# Side-chain swaps in a minibinder against a Verrucomicrobiota response regulatory domain protein

The target was a response regulatory domain-containing protein from Verrucomicrobiota.

Target sequence: MNVISDQEFHHRIDLFEPGDTTALICVDVPEVQRLVVENLTELGCKIHTGLFTEDILLKLQTHAYDIVVIAEHFGGGDLQNNPILASTLEILPDQRRNQIIALVGCSVHTDSDMEAWQHSVNLVVNLADVPNIKHVLRRAMVRNRSFYTPYTEALRDAQRI

Starting binder: GKEREKLKRHVFRKMQRLLKVLGKLLKELVKAGDDPKAVKKIKKQEGKFRKQFKKLIKENADADDLDFVEPPFFMQFIQDVFDIIENR

A model of the two together, with the target as the first chain:
């Protein structure tokens, strides 16, 4: 679907291999989208981009991305009417625990843990901080791993009986 | 308003504290190994956690705070932790 110029957006459909850190970027504002893609490339991510809701929903059903970045106003919506954000509420817990979902927008305060909780995401990032989103994401990934490590170890211990 | 935001922060802080206790219980469970006395002590501590958690959920519901919804994946996580401890 080539309704938007390549010069306005990064268009990525990287090939995924075992061991890759994979990301889906759901941002339909060109400047913001390009910054997110550039930052996640610098993190070493393999990237898929999406510009249309139906396309993104299919991608979410097809692959368990390690990172999902969602724009607050994607598709002309908002926090109360964002189908992509809503679809993440249906991800099974075993999968969801391994994922970092980041919400990017003008109405959130970067790294607010309470706002992330309120929107059922791991991370919120204000538009002003998007140029540095790789650093915010790196911290969120460390926090998520640290939070779940005792559970993962306890589960592994129980399985070795 | 400001009073509603204070209540939301209060509930959120209590939930964060309870989740930290849960992490500590899991660490102690791994340390306990097959020691039945240590596992029994951990299950007793889990019982105290369950009472505190139920009280917090009831306090949140009684505050009529319809906008503050716990993320479903965290609620399921808590139940999964209970399952691990209870099956030891």
């Amino acid at each position: 679907m080539n309704v938007i110029s390549d010069q306005e957006f990064h268009h990525r459909i990287d090939l995924f291999e075992p061991g890759d850190t994979t990301a889906l970027i759901c941002v339909d504002v060109p400047e913001v989208q390009r910054l997110v893609v550039e930052n996640l490339t610098e993190l070493g991510c393999k990237i898929h981009t999406g510009l249309f809701t139906e396309d993104i929903l299919l991608k979410l059903q097809t692959h368990a991305y390690d990172i999902v970045v969602i724009a607050e106003h994607f598709g002309g919506g908002d926090l109360q009417n964002n189908p992509i954000l809503a679809s993440t509420l249906e991800i099974l817990p075993d999968q969801r625990r391994n994922q970092i979902i980041a919400l990017v927008g003008c109405s959130v305060h970067t790294d607010s843990d309470m706002e992330a909780w309120q929107h059922s995401v791991n991370l919120v990032v204000n538009l002003a901080d998007v140029p540095n989103i790789k650093h915010v994401l790196r911290r969120a990934m460390v926090r998520n791993r640290s939070f779940y490590t005792p559970y993962t170890e306890a589960l592994r211990d129980a399985q070795r009986i | 308003g400001k009073e509603r935001e204070k209540l939301k922060r209060h509930v959120f802080r209590k939930m964060q504290r309870l989740l930290k206790v849960l992490g500590k219980l899991l660490k102690e469970l791994v340390k306990a190994g097959d020691d039945p006395k240590a596992v029994k002590k951990i299950k007793k501590q889990e019982g105290k956690f369950r009472k505190q958690f139920k009280k917090l959920i009831k306090e949140n519901a009684d505050a009529d705070d319809l906008d503050f919804v716990e993320p479903p994946f965290f609620m399921q996580f808590i139940q999964d932790v209970f399952d691990i401890i209870e099956n030891r």

All structures and outcomes here were computed, and none was measured by experiment.

## Tryptophan in place of Phe12, asparagine in place of Phe74

The predicted outcome of these two binder swaps was a large loss of binding relative to the reference, meaning the best design so far, here the starting one. Trp12, in helix 1, lay against the target's Asp113, Met114 and Trp117, as Phe12 had. In helix 3, Phe74 had packed against target Trp117 and Phe147, whereas Asn74 only grazed Trp117. The binder's Gln16 also lost its hydrogen bond to target Asp113. Giving up aromatic packing at 74 was a plausible cause, though the bulkier ring at 12 may have contributed.

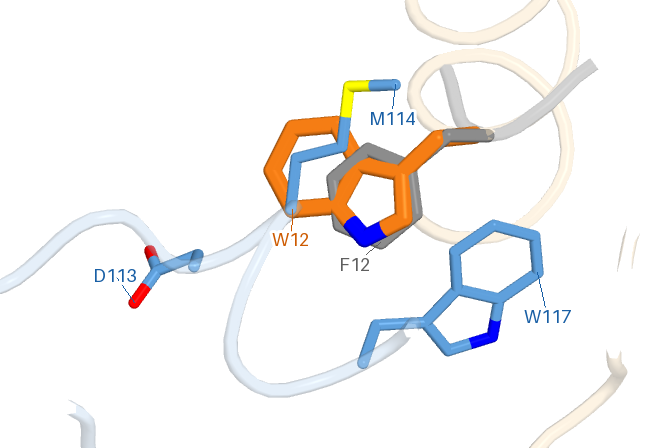
Tryptophan in place of Phe12 beside Asp113, Met114 and Trp117, with the old side chain gray, the new one orange and the target's residues blue. Throughout, dashed lines are the polar contacts of just the one model drawn; a bond that most other predictions lack is treated as absent in the text.

## Isoleucine in place of Phe12

This variant was flagged as probably far looser than the reference. It could not be placed reliably on the target, so there were no new contacts to read. A shorter, branched side chain presumably could not replace the flat ring against target Met114 and Trp117, despite being hydrophobic.

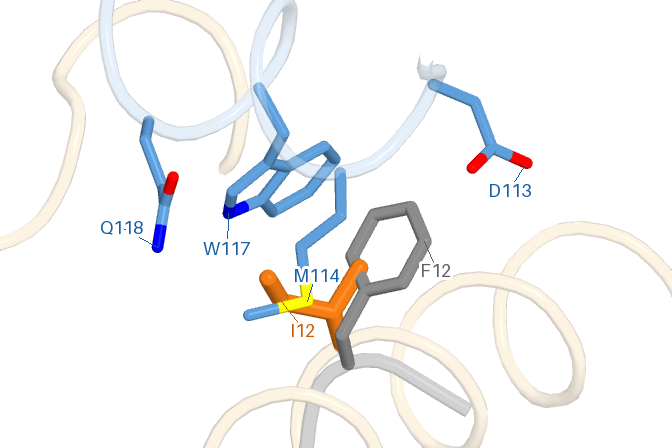
Isoleucine in place of Phe12, overlaid on the earlier design's pose, with target Asp113, Met114, Trp117 and Gln118.

## Aspartate in place of Leu26

Given this swap, the variant was expected to fall far short of the reference in binding. Leu26, further along helix 1, had rested on the target's Pro150, Tyr151 and Ala154, and with aspartate no dependable pose emerged. Burying a carboxylate on such a nonpolar patch strips away its water with little in return, which may explain the loss.

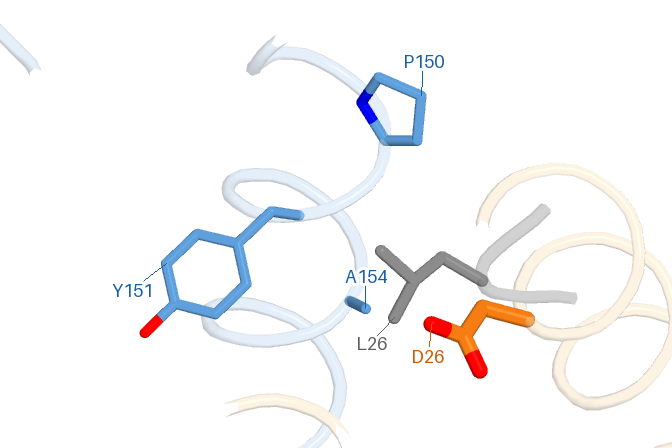
Aspartate in place of Leu26, overlaid on the earlier design's pose, with target Pro150, Tyr151 and Ala154.

## Tyrosine in place of Phe73

In the model, this swap left binding essentially as it was. Phe73, in helix 3, had leaned on target Arg96 and Ser120, and tyrosine kept only the Arg96 contact. The added hydroxyl brought no apparent benefit, and the starting design remained the reference.

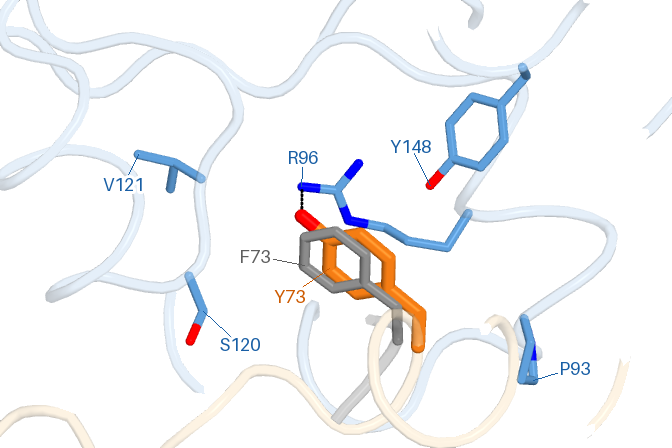
Tyrosine in place of Phe73, with target Pro93, Arg96, Ser120, Val121 and Tyr148.

## Methionine in place of Arg88

The computed outcome was a large loss of binding. Arg88, the binder's last residue, had formed a salt bridge with target Asp157, and the methionine variant gave no trustworthy pose. A neutral side chain cannot pair with that charge, so the bridge may have been an important anchor.

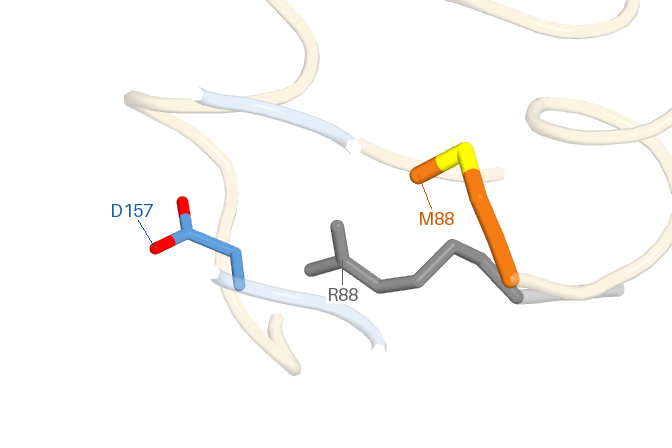
Methionine in place of Arg88, with target Asp157.

## Leucine in place of Val69, glutamine in place of Phe73

This pair was flagged as probably tighter than the reference. Loop position 69 only brushed target Trp117, before and after. Gln73 gave up the ring's packing and sat in marginal contact with target Leu89, Arg96 and Ser120. Nearby in the binder, Phe68 gained a backbone hydrogen bond to Trp117, while Pro71 came away from Ser120.

The swapped residues' own contacts did not explain the gain. The loop may have settled more favorably, but neither swap could be credited alone. Both were carried forward as the new reference.

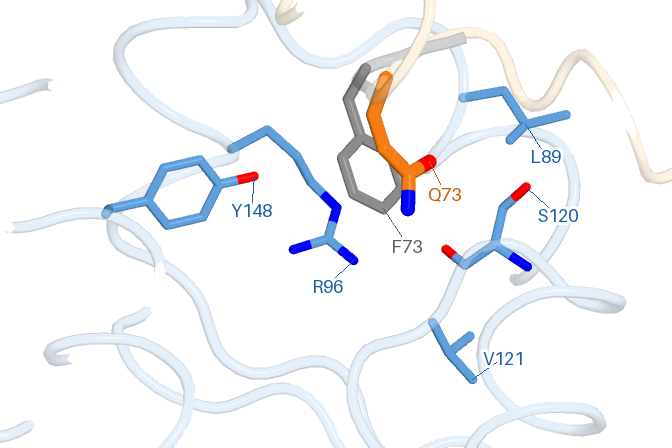
Glutamine in place of Phe73, with target Leu89, Arg96, Ser120, Val121 and Tyr148.

## Aspartate in place of Gln16, glutamate in place of Leu26

Given these helix 1 swaps, the variant was expected to bind far less well than the reference, and its pose was left uncertain. Gln16 had hydrogen-bonded to target Asp113, where an aspartate would face a like charge. Glu26 would again put an acid on the nonpolar patch around target Pro150. Either could have been enough.

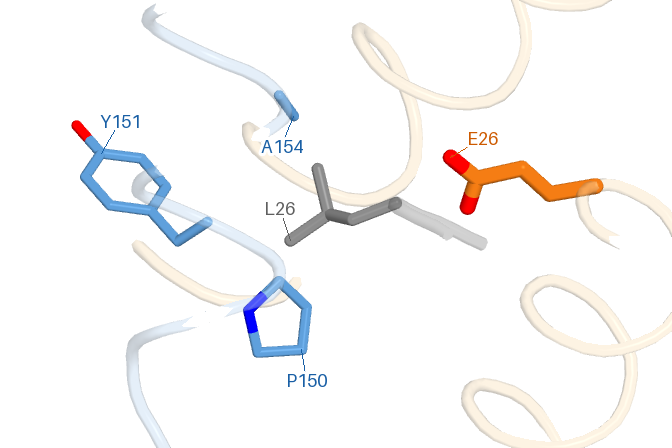
Glutamate in place of Leu26, overlaid on the earlier design's pose, with target Pro150, Tyr151 and Ala154.

## Isoleucine in place of Gln73, lysine in place of Arg88

Together these swaps left modelled binding about where it was. Ile73 packed against target Arg96, which glutamine had only skimmed, and Lys88 preserved the salt bridge to target Asp157. The binder's Val81 lost contact with target Tyr151. Set beside the methionine result, this suggested that positive charge was what counted at 88, although offsetting effects could not be excluded. Neither swap was kept.

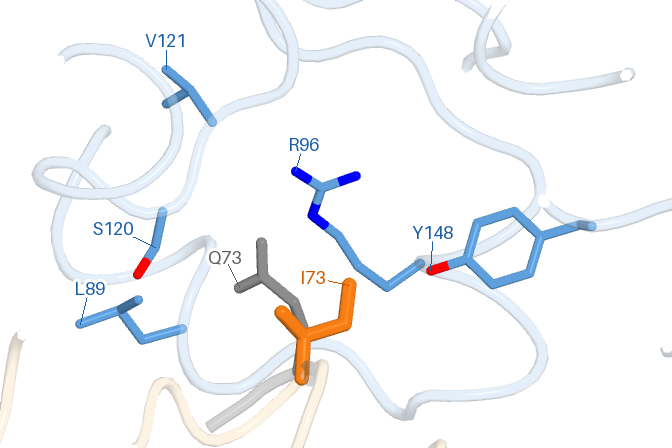
Isoleucine in place of Gln73, with target Leu89, Arg96, Ser120, Val121 and Tyr148.

## Asparagine in place of Pro71

The predicted outcome was a gain in binding. Pro71, in the loop before helix 3, had simply rested against target Trp117. Asparagine retained that packing and added hydrogen bonds to the backbone of Trp117 and to target Ser120. Its amide can both donate and accept hydrogen bonds, which proline's side chain cannot, and that probably accounted for the gain. Asn71 joined Leu69 and Gln73 in the new reference.

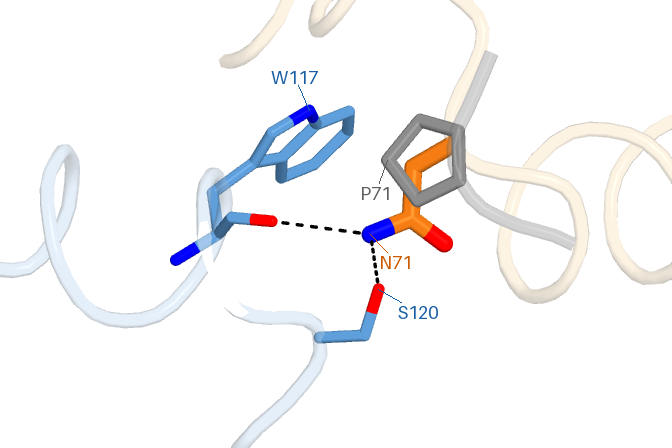
Asparagine in place of Pro71, with target Trp117 and Ser120.

## Valine in place of Met15, serine in place of Asp80

These swaps were flagged as probably making binding much looser. Val15, in helix 1, still met target Trp117 as methionine had. Ser80, in helix 3, stayed against target Tyr151 but lost the aspartate's salt bridge to target Arg97. Elsewhere, the binder's Arg13 lost a salt bridge to target Asp113, and its Phe74 came off target Phe147. The missing charge at 80 was a likely contributor, but valine is also shorter than methionine and less suited to a helix.

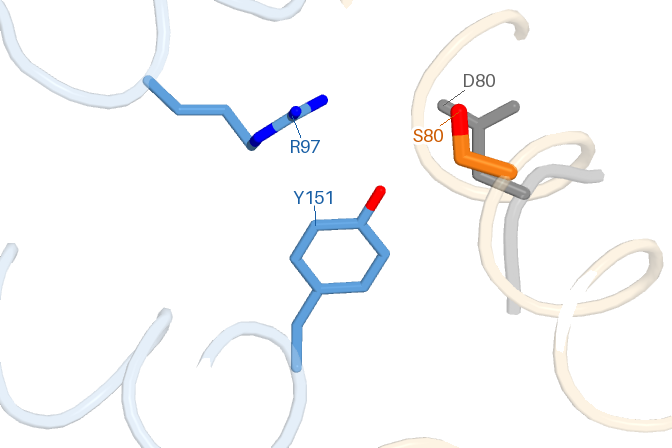
Serine in place of Asp80, with target Arg97 and Tyr151.

## Methionine in place of Leu26

Given this swap, the variant was expected to fall well below the reference in binding, by a large margin. Met26 reached the same target residues as leucine, Pro150, Tyr151 and Ala154, while the binder's Phe68 lost contact with target Met114. The contacts did little to explain so big a drop. Perhaps the site depended on leucine's compact, branched shape as well as its nonpolar character.

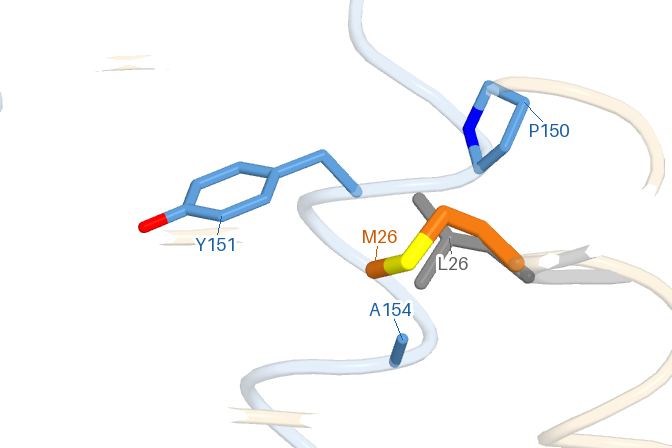
Methionine in place of Leu26, with target Pro150, Tyr151 and Ala154.

## Tyrosine in place of Leu26, isoleucine in place of Phe68

In the model, this pair weakened binding greatly, and no reliable pose was found. Tyrosine may have been too bulky for the site that suited leucine. Phe68, in the loop, had covered target Met114, Trp117 and Gln118 and made a backbone hydrogen bond to Trp117, and isoleucine would offer less surface there. Since other swaps at 26 had been costly by themselves, this variant said little about 68.

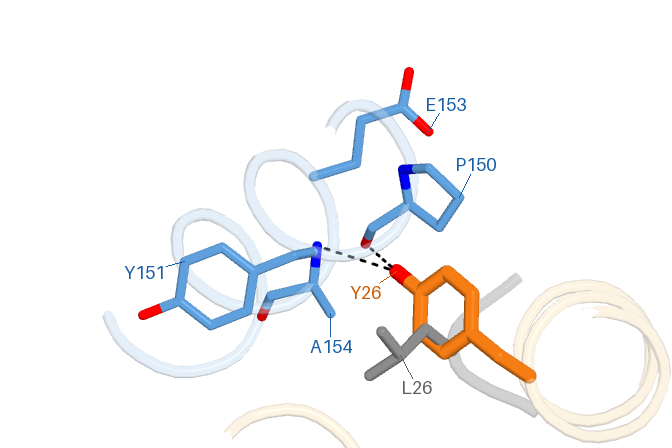
Tyrosine in place of Leu26, overlaid on the earlier design's pose, with target Pro150, Tyr151, Glu153 and Ala154.

## Isoleucine in place of Leu19, alanine in place of Asp80

The computed outcome was a loss of binding. Ile19, in helix 1, kept leucine's contacts with target Trp117 and Phe147. Ala80 still touched target Tyr151 but could not pair with target Arg97. The binder's Phe77 also left Arg97, and its Arg13 lost the bridge to target Asp113. This again pointed toward the charge at 80, without clearing the swap at 19.

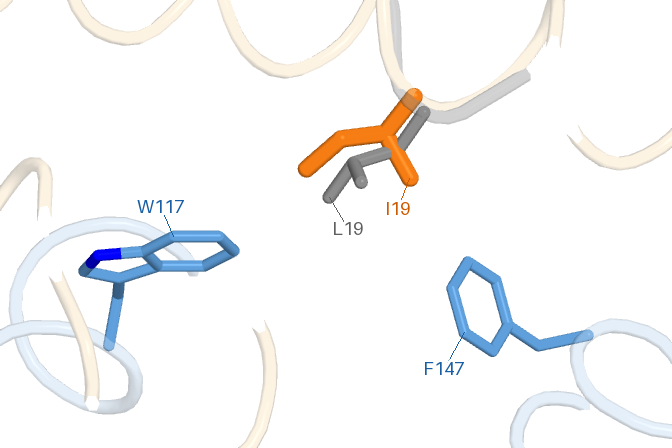
Isoleucine in place of Leu19, with target Trp117 and Phe147.

## Asparagine in place of Lys27, tyrosine in place of Asp80

This variant was flagged as probably much looser than the reference. Asn27, in helix 1, lay against target Pro150 just as lysine had. Tyr80 packed on target Pro93 as well as Tyr151, and the binder's Val30 picked up target Glu153, but the Arg97 salt bridge was gone. Extra packing apparently did not make up for it, though removing the lysine may also have mattered.

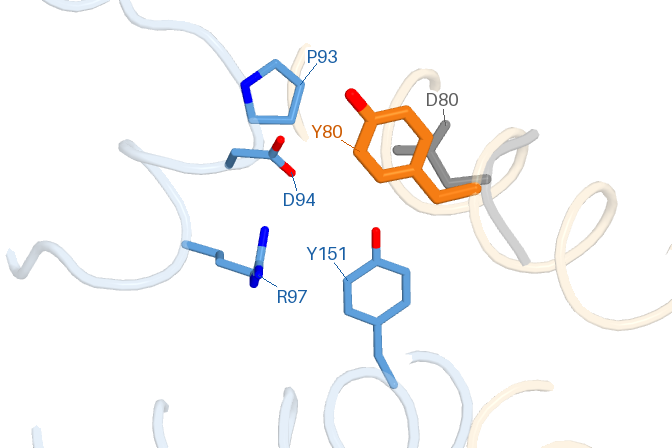
Tyrosine in place of Asp80, with target Pro93, Asp94, Arg97 and Tyr151.

## Arginine in place of Gly23

Given this swap, the variant was expected to roughly equal the reference in binding. Gly23, in helix 1, had hardly reached target Pro150. Arginine hydrogen-bonded to the backbone of target Ser146 and Phe147 and packed against Phe147. The binder's Val30 gained target Glu153, while its Phe77 lost target Arg97. That loss, or the cost of ordering a long side chain, may have cancelled the additions. The swap was not kept.

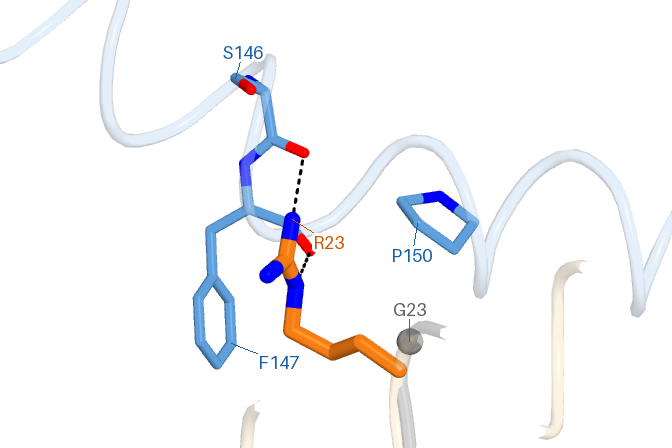
Arginine in place of Gly23, with target Ser146, Phe147 and Pro150.

## What this target wants from a binder

The best design carried leucine in place of Val69, asparagine in place of Pro71 and glutamine in place of Phe73. It was predicted to bind better than the start, with a confidently modelled interface in which Gln73 hydrogen-bonded to target Tyr148.

Final binder: GKEREKLKRHVFRKMQRLLKVLGKLLKELVKAGDDPKAVKKIKKQEGKFRKQFKKLIKENADADDLDFLENPQFMQFIQDVFDIIENR

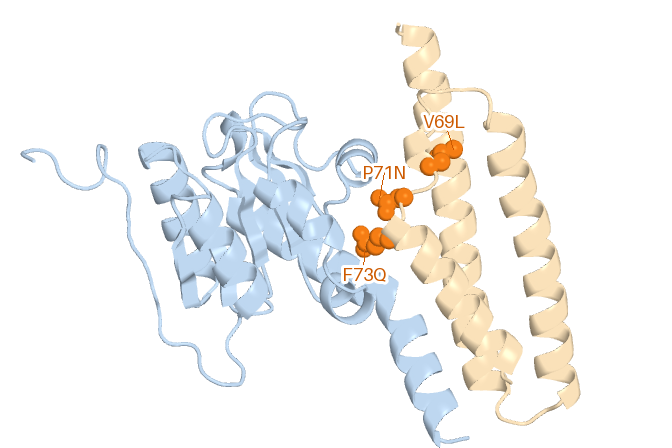
The whole final complex, with the target pale blue, the binder pale orange and the side chains that differ from the start as orange spheres.

The predictions favored hydrophobic cover of the target's Trp117 and Phe147, supplied between them by the binder's Phe12, Met15, Leu19, Phe68 and Phe74. Target Tyr151 was surrounded by the binder's Leu26, Phe77, Val81 and Ile84. Shape seemed to matter, with the clearest evidence for phenylalanine at 12 and leucine at 26, where even nonpolar replacements were costly.

They also favored matched polar partners on the binder: a small amide at 71 for target Trp117 and Ser120, a positive charge at 88 for target Asp157 and, on evidence from paired swaps only, aspartate at 80 for target Arg97. The binder's Arg13 and Gln16 served target Asp113. Position 73 tolerated varied side chains, and 23 had room for arginine with no predicted benefit.

The models argued against putting acids on the target's Pro150 patch, removing the binder's salt-bridging charges, and assuming that one hydrophobic side chain can stand in for another.